# Fitting an antibody to a DNA packaging protein

An arginine stands out from a helix of our target, a DNA packaging protein, offering an antibody a charged tip to pair with and a long stem to lean on.

Target sequence: MSVTTEDLKRALRISHNEDDAMLSAYLLTAKQFVISAVDQTLTDENFGDDPRFDFAVSLLAQHWYINRGVDGATYVPDSVVSMIQQLRGVDYATGK

Starting antibody variable domains: VH: QITLKESGPTLVKPTQTLTLTCTVSGFSLTENRVHWIRQPPGKALEWLGVIRTKGYVVYNAAFMSRLTITKDNSKNQVVLTMNNMDPVDTATYYCARTSEGGTYLGYWGQGTLVTVSS VL: DIQMTQSPSSLSASVGDRVTITCKASQDILIWVAWYQQKPGKAPKLLIYDSSNRHTGVPDRFSGSGYGTDFTFTISSLQPEDIATYFCQQDSGAPYTFGQGTKLEIK

A model of the two together, with the target as the first chain:
């Protein structure tokens, strides 16, 4: 299960397309951020259907979008940190 | 009671291979990661590597060419092997386990000093 | 590799003083920092994890804070038994590097 730009727009209640490129950039960046924070040797394939991964990515992308116009958010939301902490406790297979 | 204990030779000659065994008790290696850390006398701790529950190992790249970490879950043993020892490798070697529900090292062995003398 | 720069390298203080030690990470590590106490001849003891959480059994006088790159460890009222070297460690990415340590002495 992967978070899409359309999923973000529904969560943010966005009905226009003017920010689609920005939302896609935040989504991609949020995904890479969460993967790296969990384990730098992983890819999104390692997480499969784990809802904690999808939730963390979605919440982080939403957080950055909402705060983009003020100071940019330097904090990761507590709920995202909690999900990352749980994911860090999982030993994923890496093909080795 | 959770314990870790390092054992092996305390004196190694330059170029020889060091083998240290971490024997654990009170927890399962199938459920817990074990890290190796060393501390040269009077210096900072150096992280060497971690063996994960399924046997995958992450090494410090600085030691990767001569360092191997293995385990035997049924024997409760984690083994560190370091080739081509040099006097700069003189250090106290520790094995350690993460705290319950965390990723930080709450349980440490007492350490074993390994001296590499030329 | 992520560098952990700890300051000061040594510190002398009186019983009852507030002691502050800092670590700076070379890149953003969120909250993934721990603080350890090490007494001579002993293994390190975990005091603080995830920047601000006290490990089980650690006295209230020990605290931590910080987010991103700048982290602070505080002893609110120094006790004689707090003579030790203190280390930070990052757990954001391997190698999980340590600060060089702060040797704390009592005047």
């Amino acid at each position: 299960m992967s978070v899409t730009t359309e999923d973000l727009k529904r969560a943010l209640r966005i009905s226009h397309n003017e920010d689609d490129a920005m939302l896609s950039a935040y989504l991609l960046t949020a995904k890479q951020f969460v993967i790296s924070a969990v384990d730098q040797t992983l890819t999104d394939e390692n997480f499969g259907d784990d809802p904690r991964f999808d939730f963390a990515v979605s919440l982080l992308a939403q957080h950055w979008y909402i705060n983009r116009g003020v100071d940019g958010a330097t904090y990761v939301p507590d709920s995202v940190v909690s999900m990352i902490q749980q994911l860090r406790g999982v030993d994923y297979a890496t093909g080795k | 009671q959770i314990t870790l204990k390092e054992s092996g030779p305390t004196l190694v000659k330059p170029t020889q291979t060091l083998t240290l065994t971490c024997t654990v008790s009170g927890f399962s290696l199938t459920e817990n990661r074990v890290h190796w850390i060393r501390q040269p006398p009077g210096k900072a701790l150096e992280w060497l590597g971690v063996i994960r529950t399924k046997g995958y190992v992450v090494y410090n790249a600085a030691f990767m060419s001569r360092l191997t970490i293995t385990k035997d879950n049924s024997k409760n043993q984690v083994v560190l092997t370091m080739n081509n020892m040099d006097p700069v490798d003189t250090a106290t070697y520790y094995c350690a386990r993460t705290s319950e529900g965390g990723t930080y090292l709450g349980y440490w062995g007492q350490g074993t000093l390994v001296t590499v003398s030329s | 590799d992520i560098q952990m720069t700890q300051s000061p390298s040594s510190l002398s203080a009186s019983v009852g003083d507030r002691v502050t030690i800092t670590c700076k990470a070379s890149q953003d590590i969120l909250i993934w920092v721990a603080w350890y106490q090490q007494k001579p001849g002993k293994a390190p003891k975990l005091l603080i994890y995830d920047s601000s959480n006290r490990h089980t059994g650690v006295p209230d006088r020990f605290s931590g804070s910080g987010y991103g790159t700048d982290f602070t460890f505080t002893i609110s009222s120094l006790q004689p038994e707090d003579i030790a070297t203190y280390f930070c460690q990052q757990d954001s990415g391997a190698p999980y590097t340590f600060g060089q340590g702060t040797k704390l002495e009592i005047k």

That arginine is target Arg88. Numbering runs sequentially along each chain, without an antibody numbering scheme. Every structure and binding effect here is computed, not measured. Each candidate modifies the running best, initially the starting antibody, and its substitutions carry forward only if it takes over that role.

## 1. Heavy-chain Arg52 and light-chain Ser92

Problem: What happens with lysine in place of heavy-chain Arg52 and aspartate in place of light-chain Ser92?

Solution: Predicted binding stays about the same. Lysine, also positively charged, preserves arginine's salt bridge to target Asp39 and its packing against target Asp91. The aspartate, like the serine before it, only grazes the target.

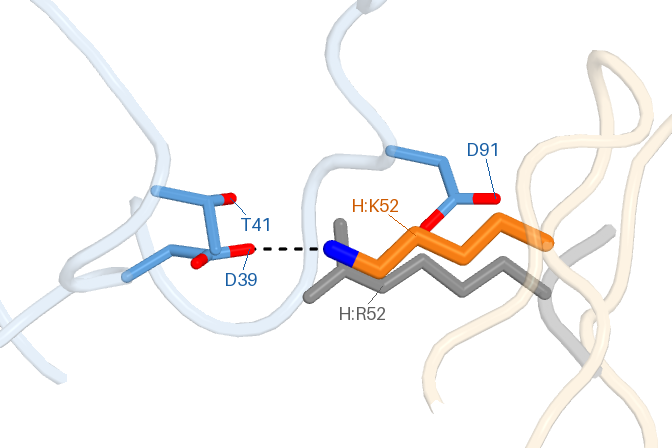
Lysine (new, orange) in place of heavy-chain Arg52 (old, gray), with target Asp39, Thr41 and Asp91 (blue). Here and below, any dashes link polar atoms that lie close in one sampled model; some don't hold up in repeat predictions, and the text doesn't count them.

## 2. Heavy-chain Tyr56 and light-chain Asp50

Problem: How about serine in place of heavy-chain Tyr56 and tyrosine in place of light-chain Asp50?

Solution: The modelled interaction gets weaker, and no reliable pose emerges. The original tyrosine rests against target Lys96, while the aspartate hydrogen-bonds to target Gln85. Disturbing either contact could be responsible.

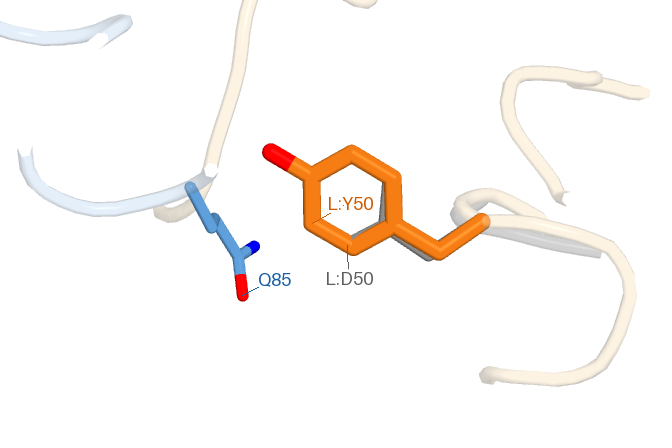
Tyrosine in place of light-chain Asp50, overlaid on the earlier pose beside target Gln85.

## 3. Light-chain Trp32

Problem: What does valine in place of light-chain Trp32 do?

Solution: It is predicted to weaken binding. Tryptophan spreads its rings across target Val81, Ile84, Gln85 and Arg88. The candidate cannot be placed with confidence, but valine is probably too small to cover that helical surface.

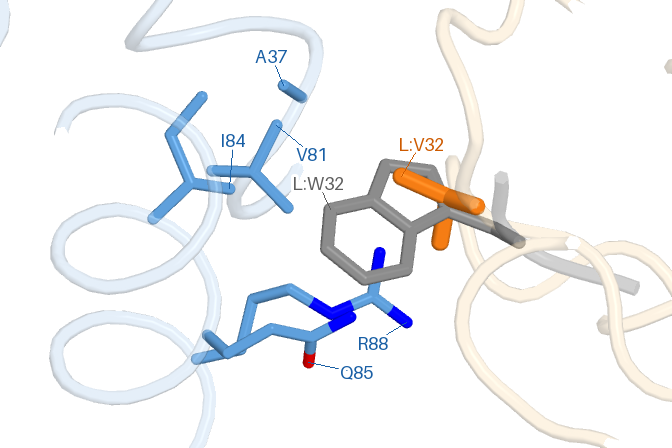
Valine in place of light-chain Trp32, with target Val81, Ile84, Gln85 and Arg88.

## 4. Heavy-chain Thr53

Problem: How does glutamate in place of heavy-chain Thr53 fare?

Solution: Modelled binding weakens. Threonine nestles against target Asp91, hydrogen-bonding through its backbone and side chain. Glutamate lacks the hydroxyl donor and may repel that aspartate, though its pose is too uncertain to tell.

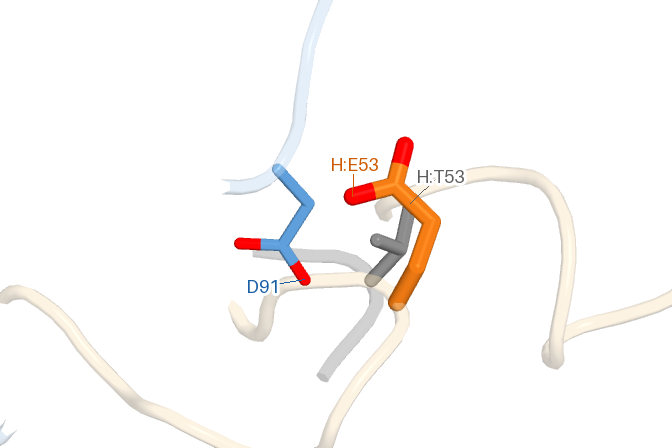
Glutamate in place of heavy-chain Thr53, with target Asp91.

## 5. Heavy-chain Arg52

Problem: What follows from tyrosine in place of heavy-chain Arg52?

Solution: The modelled interaction gets much stronger, and this candidate becomes the running best. Where arginine forms a salt bridge with target Asp39, tyrosine hydrogen-bonds to it and packs against both it and target Thr41. Heavy-chain Arg33 takes over the salt bridge, and heavy-chain Tyr56 also reaches target Thr41.

The antibody thus appears to gain packing while keeping a charged partner for the aspartate. That seemingly outweighs losing heavy-chain Thr53's hydrogen bonds to target Asp91 and light-chain Trp32's contact with target Val81.

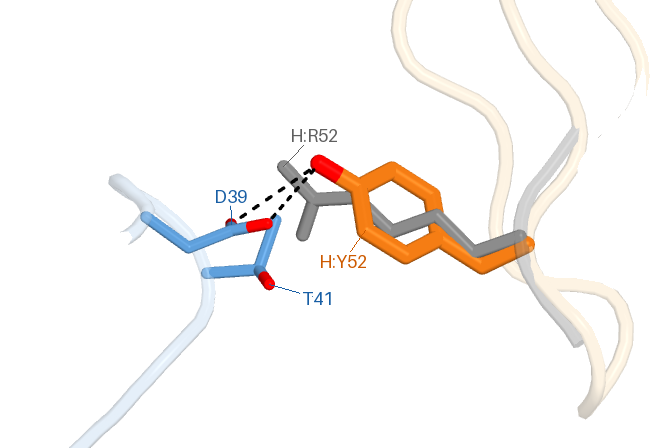
Tyrosine in place of heavy-chain Arg52 near target Asp39 and Thr41, with the old binder overlaid on the new pose.

## 6. Heavy-chain Tyr52

Problem: What about glutamine in place of heavy-chain Tyr52?

Solution: This substitution is predicted to weaken binding greatly, leaving no dependable pose. Glutamine can form hydrogen bonds, but it lacks the rigid ring that lies against target Asp39 and Thr41, so polarity alone seems insufficient.

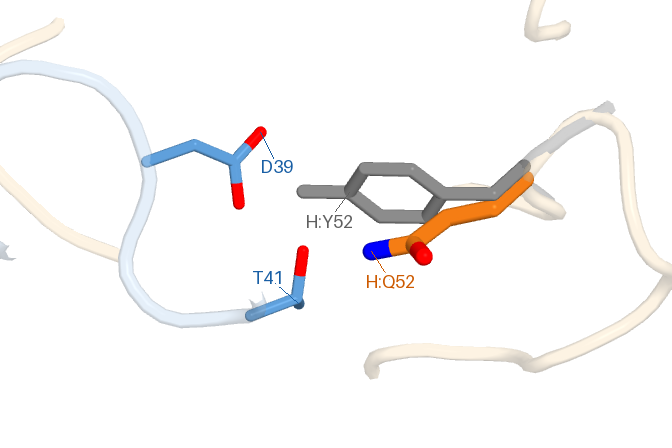
Glutamine in place of heavy-chain Tyr52, overlaid on the earlier pose with target Asp39 and Thr41.

## 7. Heavy-chain Tyr52

Problem: And threonine in place of heavy-chain Tyr52?

Solution: The modelled interaction gets far weaker, and the antibody's placement is unclear. Threonine keeps a hydroxyl, but its short side chain probably cannot deliver it to target Asp39 or replace the ring's packing.

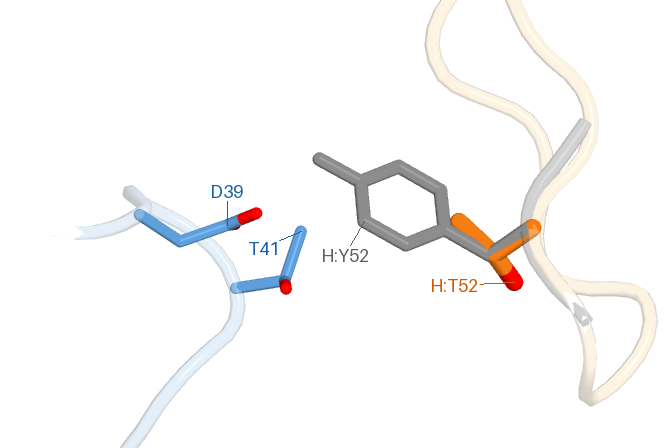
Threonine in place of heavy-chain Tyr52, overlaid on the earlier pose with target Asp39 and Thr41.

## 8. Light-chain Trp32

Problem: How does leucine in place of light-chain Trp32 perform?

Solution: Predicted binding weakens sharply, with no trustworthy pose. Leucine is hydrophobic and larger than valine, yet its branched shape may be a poor substitute for a flat ring against target Ile84, Gln85 and Arg88.

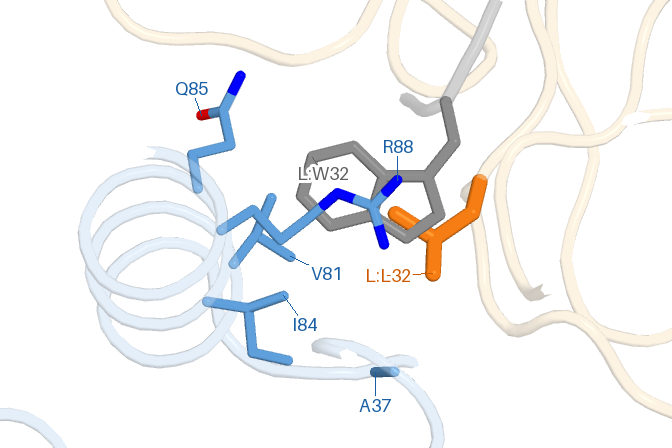
Leucine in place of light-chain Trp32, with target Ile84, Gln85 and Arg88.

## 9. Light-chain Trp32 and Ala94

Problem: What comes of phenylalanine in place of both light-chain Trp32 and light-chain Ala94?

Solution: The pair is predicted to strengthen binding and joins the running best. Light-chain Phe32 retains tryptophan's packing against target Ile84, Gln85 and Arg88. Light-chain Phe94 hydrogen-bonds through its backbone to target Gln40, which alanine only brushes in the preceding design.

Elsewhere, heavy-chain Tyr52 meets target Lys96, heavy-chain Lys54 bonds backbone to backbone with that residue, and heavy-chain Thr53 regains a hydrogen bond to target Asp91. Neither substitution can be credited alone.

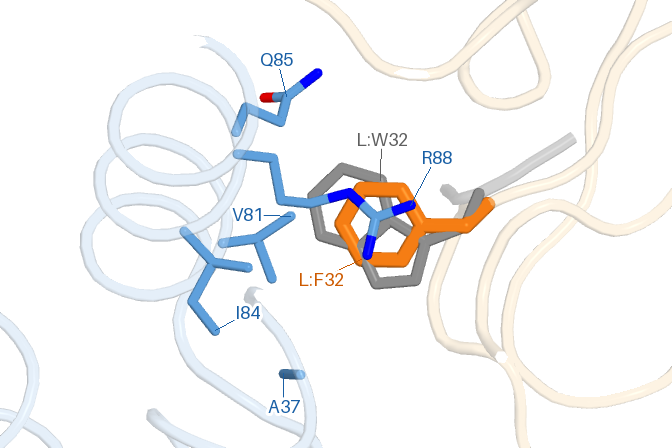
Phenylalanine in place of light-chain Trp32, with target Ile84, Gln85 and Arg88.

## 10. Heavy-chain Thr103 and light-chain Asp91

Problem: What happens with tyrosine in place of heavy-chain Thr103 and methionine in place of light-chain Asp91?

Solution: The modelled interaction gets weaker. Tyrosine adds hydrogen bonds to target Asp39 and the backbone of target Val38, but loses threonine's hydrogen bond to target Arg88. Methionine keeps a backbone bond to that arginine while giving up the salt bridge. The lost charge pairing may outweigh the additions, although the substitutions cannot be separated here.

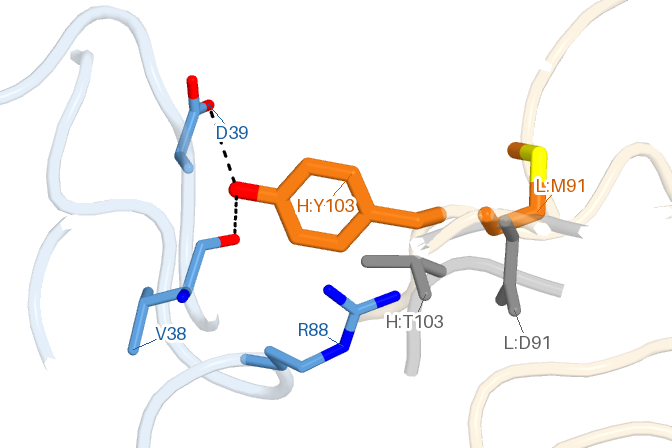
Tyrosine in place of heavy-chain Thr103 and methionine in place of light-chain Asp91, with target Val38, Asp39 and Arg88.

## 11. Heavy-chain Glu31

Problem: What does aspartate in place of heavy-chain Glu31 do?

Solution: Computed binding is essentially unchanged. Neither acid makes lasting contact with the target, which probably explains why shortening the side chain matters so little.

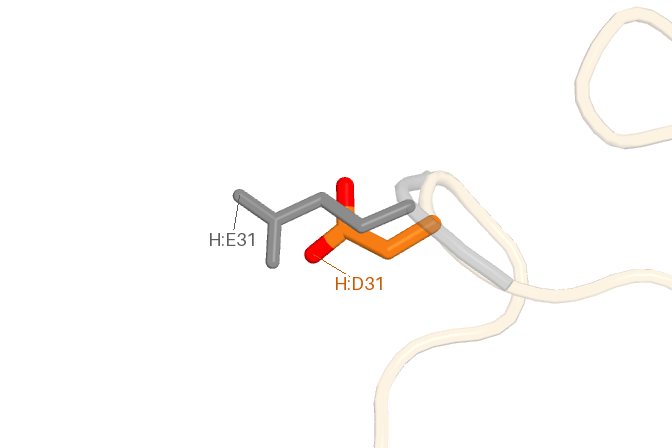
Aspartate in place of heavy-chain Glu31, with no target residue near enough to draw.

## 12. Heavy-chain Tyr56 and light-chain Phe94

Problem: How about leucine in place of heavy-chain Tyr56 and tyrosine in place of light-chain Phe94?

Solution: The modelled interaction holds roughly steady, so neither is kept. Leucine maintains the packing against target Thr41 and Lys96, and the new tyrosine preserves the backbone bond to target Gln40. Heavy-chain Lys54 loses its backbone bond to target Lys96 without evident net cost.

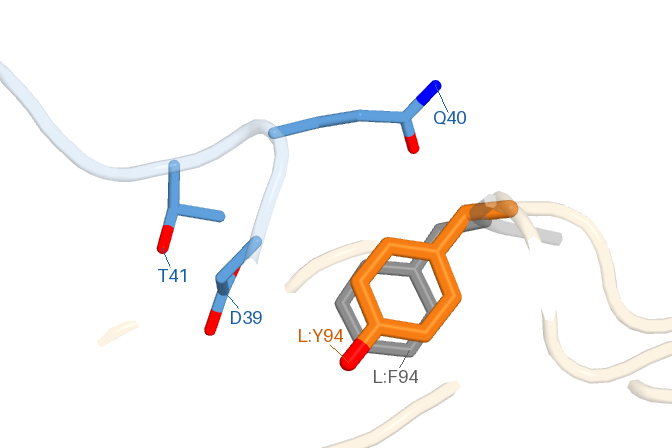
Tyrosine in place of light-chain Phe94, with target Asp39, Gln40 and Thr41.

## 13. Heavy-chain Arg33 and Gly55

Problem: What follows from isoleucine in place of heavy-chain Arg33 and glutamate in place of heavy-chain Gly55?

Solution: Together they are predicted to weaken binding severely. Isoleucine forfeits the salt bridge to target Asp39 and merely skims target Asp91, while glutamate finds no stable partner. The antibody shifts, and heavy-chain Tyr52 and Lys54 let go of target Lys96. Making the binder more negative near target acids is a plausible cause, and either substitution could contribute.

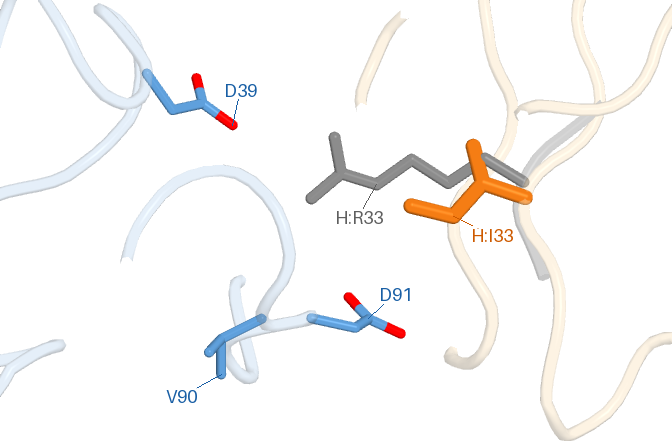
Isoleucine in place of heavy-chain Arg33, with target Asp39, Val90 and Asp91.

## 14. Light-chain Phe32

Problem: How does glycine in place of light-chain Phe32 fare?

Solution: The modelled interaction gets much weaker, and no convincing pose appears. Glycine has no side chain to lay against target Ile84, Gln85 and Arg88. Alongside valine and leucine, it suggests this position needs an aromatic ring.

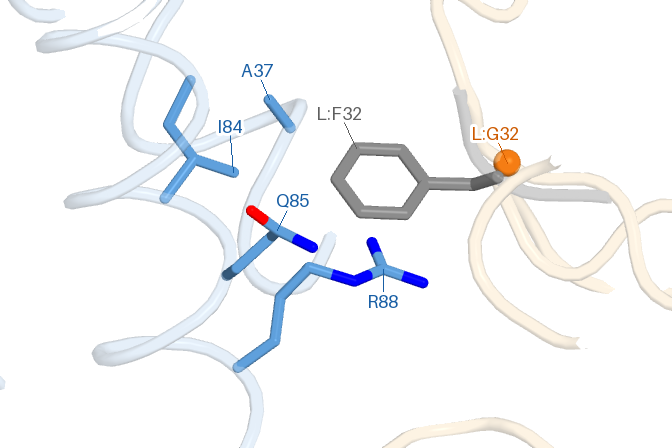
Glycine in place of light-chain Phe32, overlaid on the earlier pose with target Ile84, Gln85 and Arg88.

## 15. Light-chain Asp91

Problem: What about tyrosine in place of light-chain Asp91?

Solution: Binding is predicted to weaken greatly. The backbone hydrogen bond to target Arg88 survives, but the salt bridge disappears. Heavy-chain Arg33 also trades its salt bridge with target Asp39 for bonds to the target's backbone, and contacts with target Lys96 thin out. This substitution comes alone, strengthening the inference from methionine that the negative charge matters.

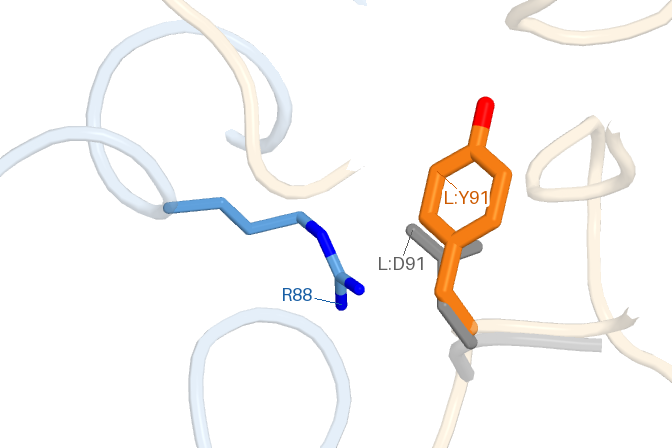
Tyrosine in place of light-chain Asp91, with target Arg88.

## 16. Heavy-chain Lys54 and light-chain Ile31

Problem: What comes of phenylalanine in place of heavy-chain Lys54 and tyrosine in place of light-chain Ile31?

Solution: Modelled binding becomes far weaker. The original lysine lies against target Lys96 and bonds to its backbone, while isoleucine fits against target Val81 and Gln85. Either ring might crowd its site, but without a reliable pose the cause remains open.

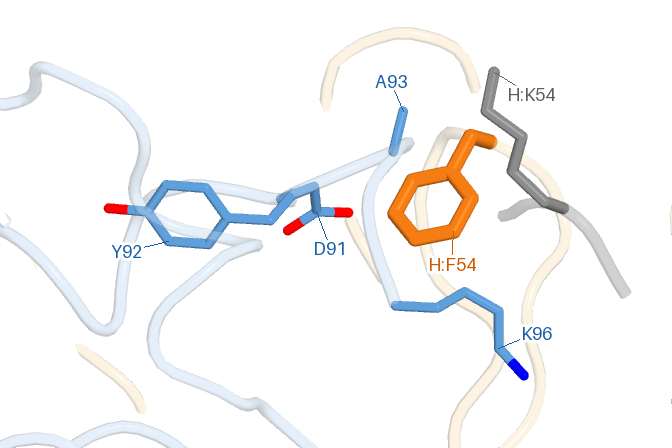
Phenylalanine in place of heavy-chain Lys54, with target Asp91, Tyr92, Ala93 and Lys96.

## 17. Heavy-chain Thr103

Problem: What does valine in place of heavy-chain Thr103 do?

Solution: It is predicted to strengthen binding, giving a new running best. Valine swaps threonine's hydroxyl for a methyl group, losing the hydrogen bond and most of the packing with target Arg88, so local contacts do not explain the gain.

The benefit may be indirect. Heavy-chain Tyr52 now touches target Ala93, heavy-chain Lys54 meets target Thr94, and heavy-chain Gly55 bonds backbone to backbone with target Lys96, although heavy-chain Thr53 loses its hydrogen bond to target Asp91.

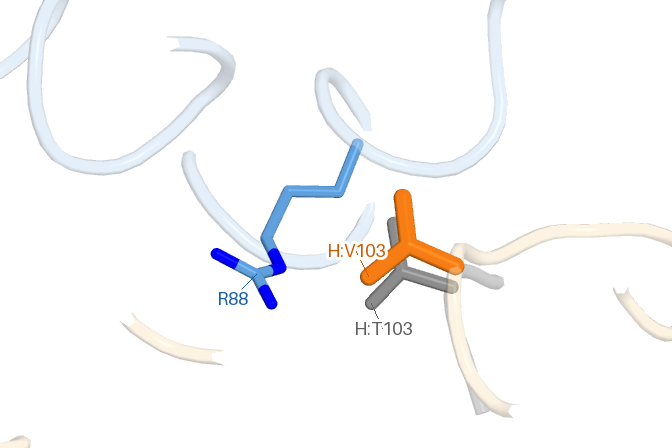
Valine in place of heavy-chain Thr103, with target Arg88.

## 18. Heavy-chain Tyr56

Problem: How does phenylalanine in place of heavy-chain Tyr56 perform?

Solution: Predicted binding hardly changes, and the running best stands. The ring still rests against target Thr41 and Lys96, suggesting the hydroxyl is dispensable. A backbone bond to target Lys96 and heavy-chain Lys54's contact with target Thr94 vanish with little apparent effect.

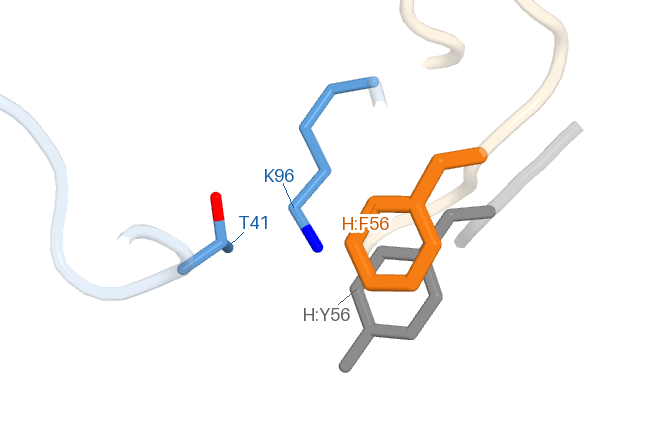
Phenylalanine in place of heavy-chain Tyr56, with target Thr41 and Lys96.

## The resulting antibody

Candidate 17 is the overall best, with a far stronger modelled interaction than the starting antibody and a confidently predicted interface. Its new residues are heavy-chain Tyr52 and Val103 and light-chain Phe32 and Phe94.

Final sequences: VH: QITLKESGPTLVKPTQTLTLTCTVSGFSLTENRVHWIRQPPGKALEWLGVIYTKGYVVYNAAFMSRLTITKDNSKNQVVLTMNNMDPVDTATYYCARTSEGGVYLGYWGQGTLVTVSS VL: DIQMTQSPSSLSASVGDRVTITCKASQDILIFVAWYQQKPGKAPKLLIYDSSNRHTGVPDRFSGSGYGTDFTFTISSLQPEDIATYFCQQDSGFPYTFGQGTKLEIK

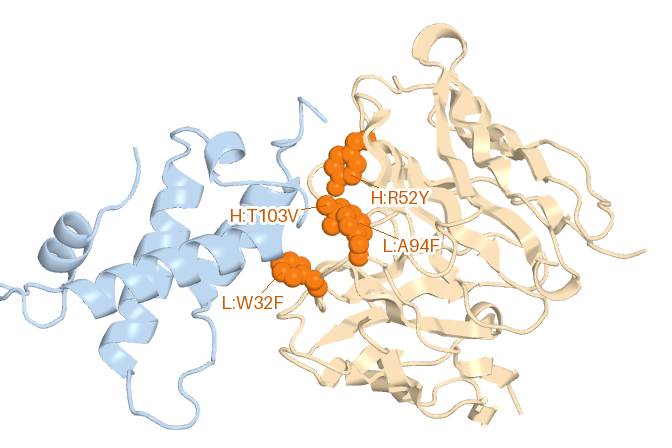
The final complex, with the target pale blue, the antibody pale orange and side chains that differ from the start as orange spheres.

## What this target wants

Around target Arg88, the predictions favor a negative charge at light-chain position 91 and an aromatic ring at light-chain position 32. Nearby, the best design retains hydrophobic packing from light-chain Leu30 and Ile31, and light-chain Asp50's hydrogen bond to target Gln85.

At target Asp39, they favor heavy-chain Tyr52 for packing and hydrogen bonding, with heavy-chain Arg33 supplying positive charge. Heavy-chain positions 54 to 56 hold target Lys96 through backbone bonds and packing, with a sizeable aromatic or aliphatic side chain suiting position 56. Valine is preferred to threonine at heavy-chain position 103.

The predictions argue against non-aromatic residues at light-chain position 32, bulky neutral replacements for light-chain Asp91, glutamine or threonine at heavy-chain position 52, and glutamate at heavy-chain position 53, beside the target's own Asp91.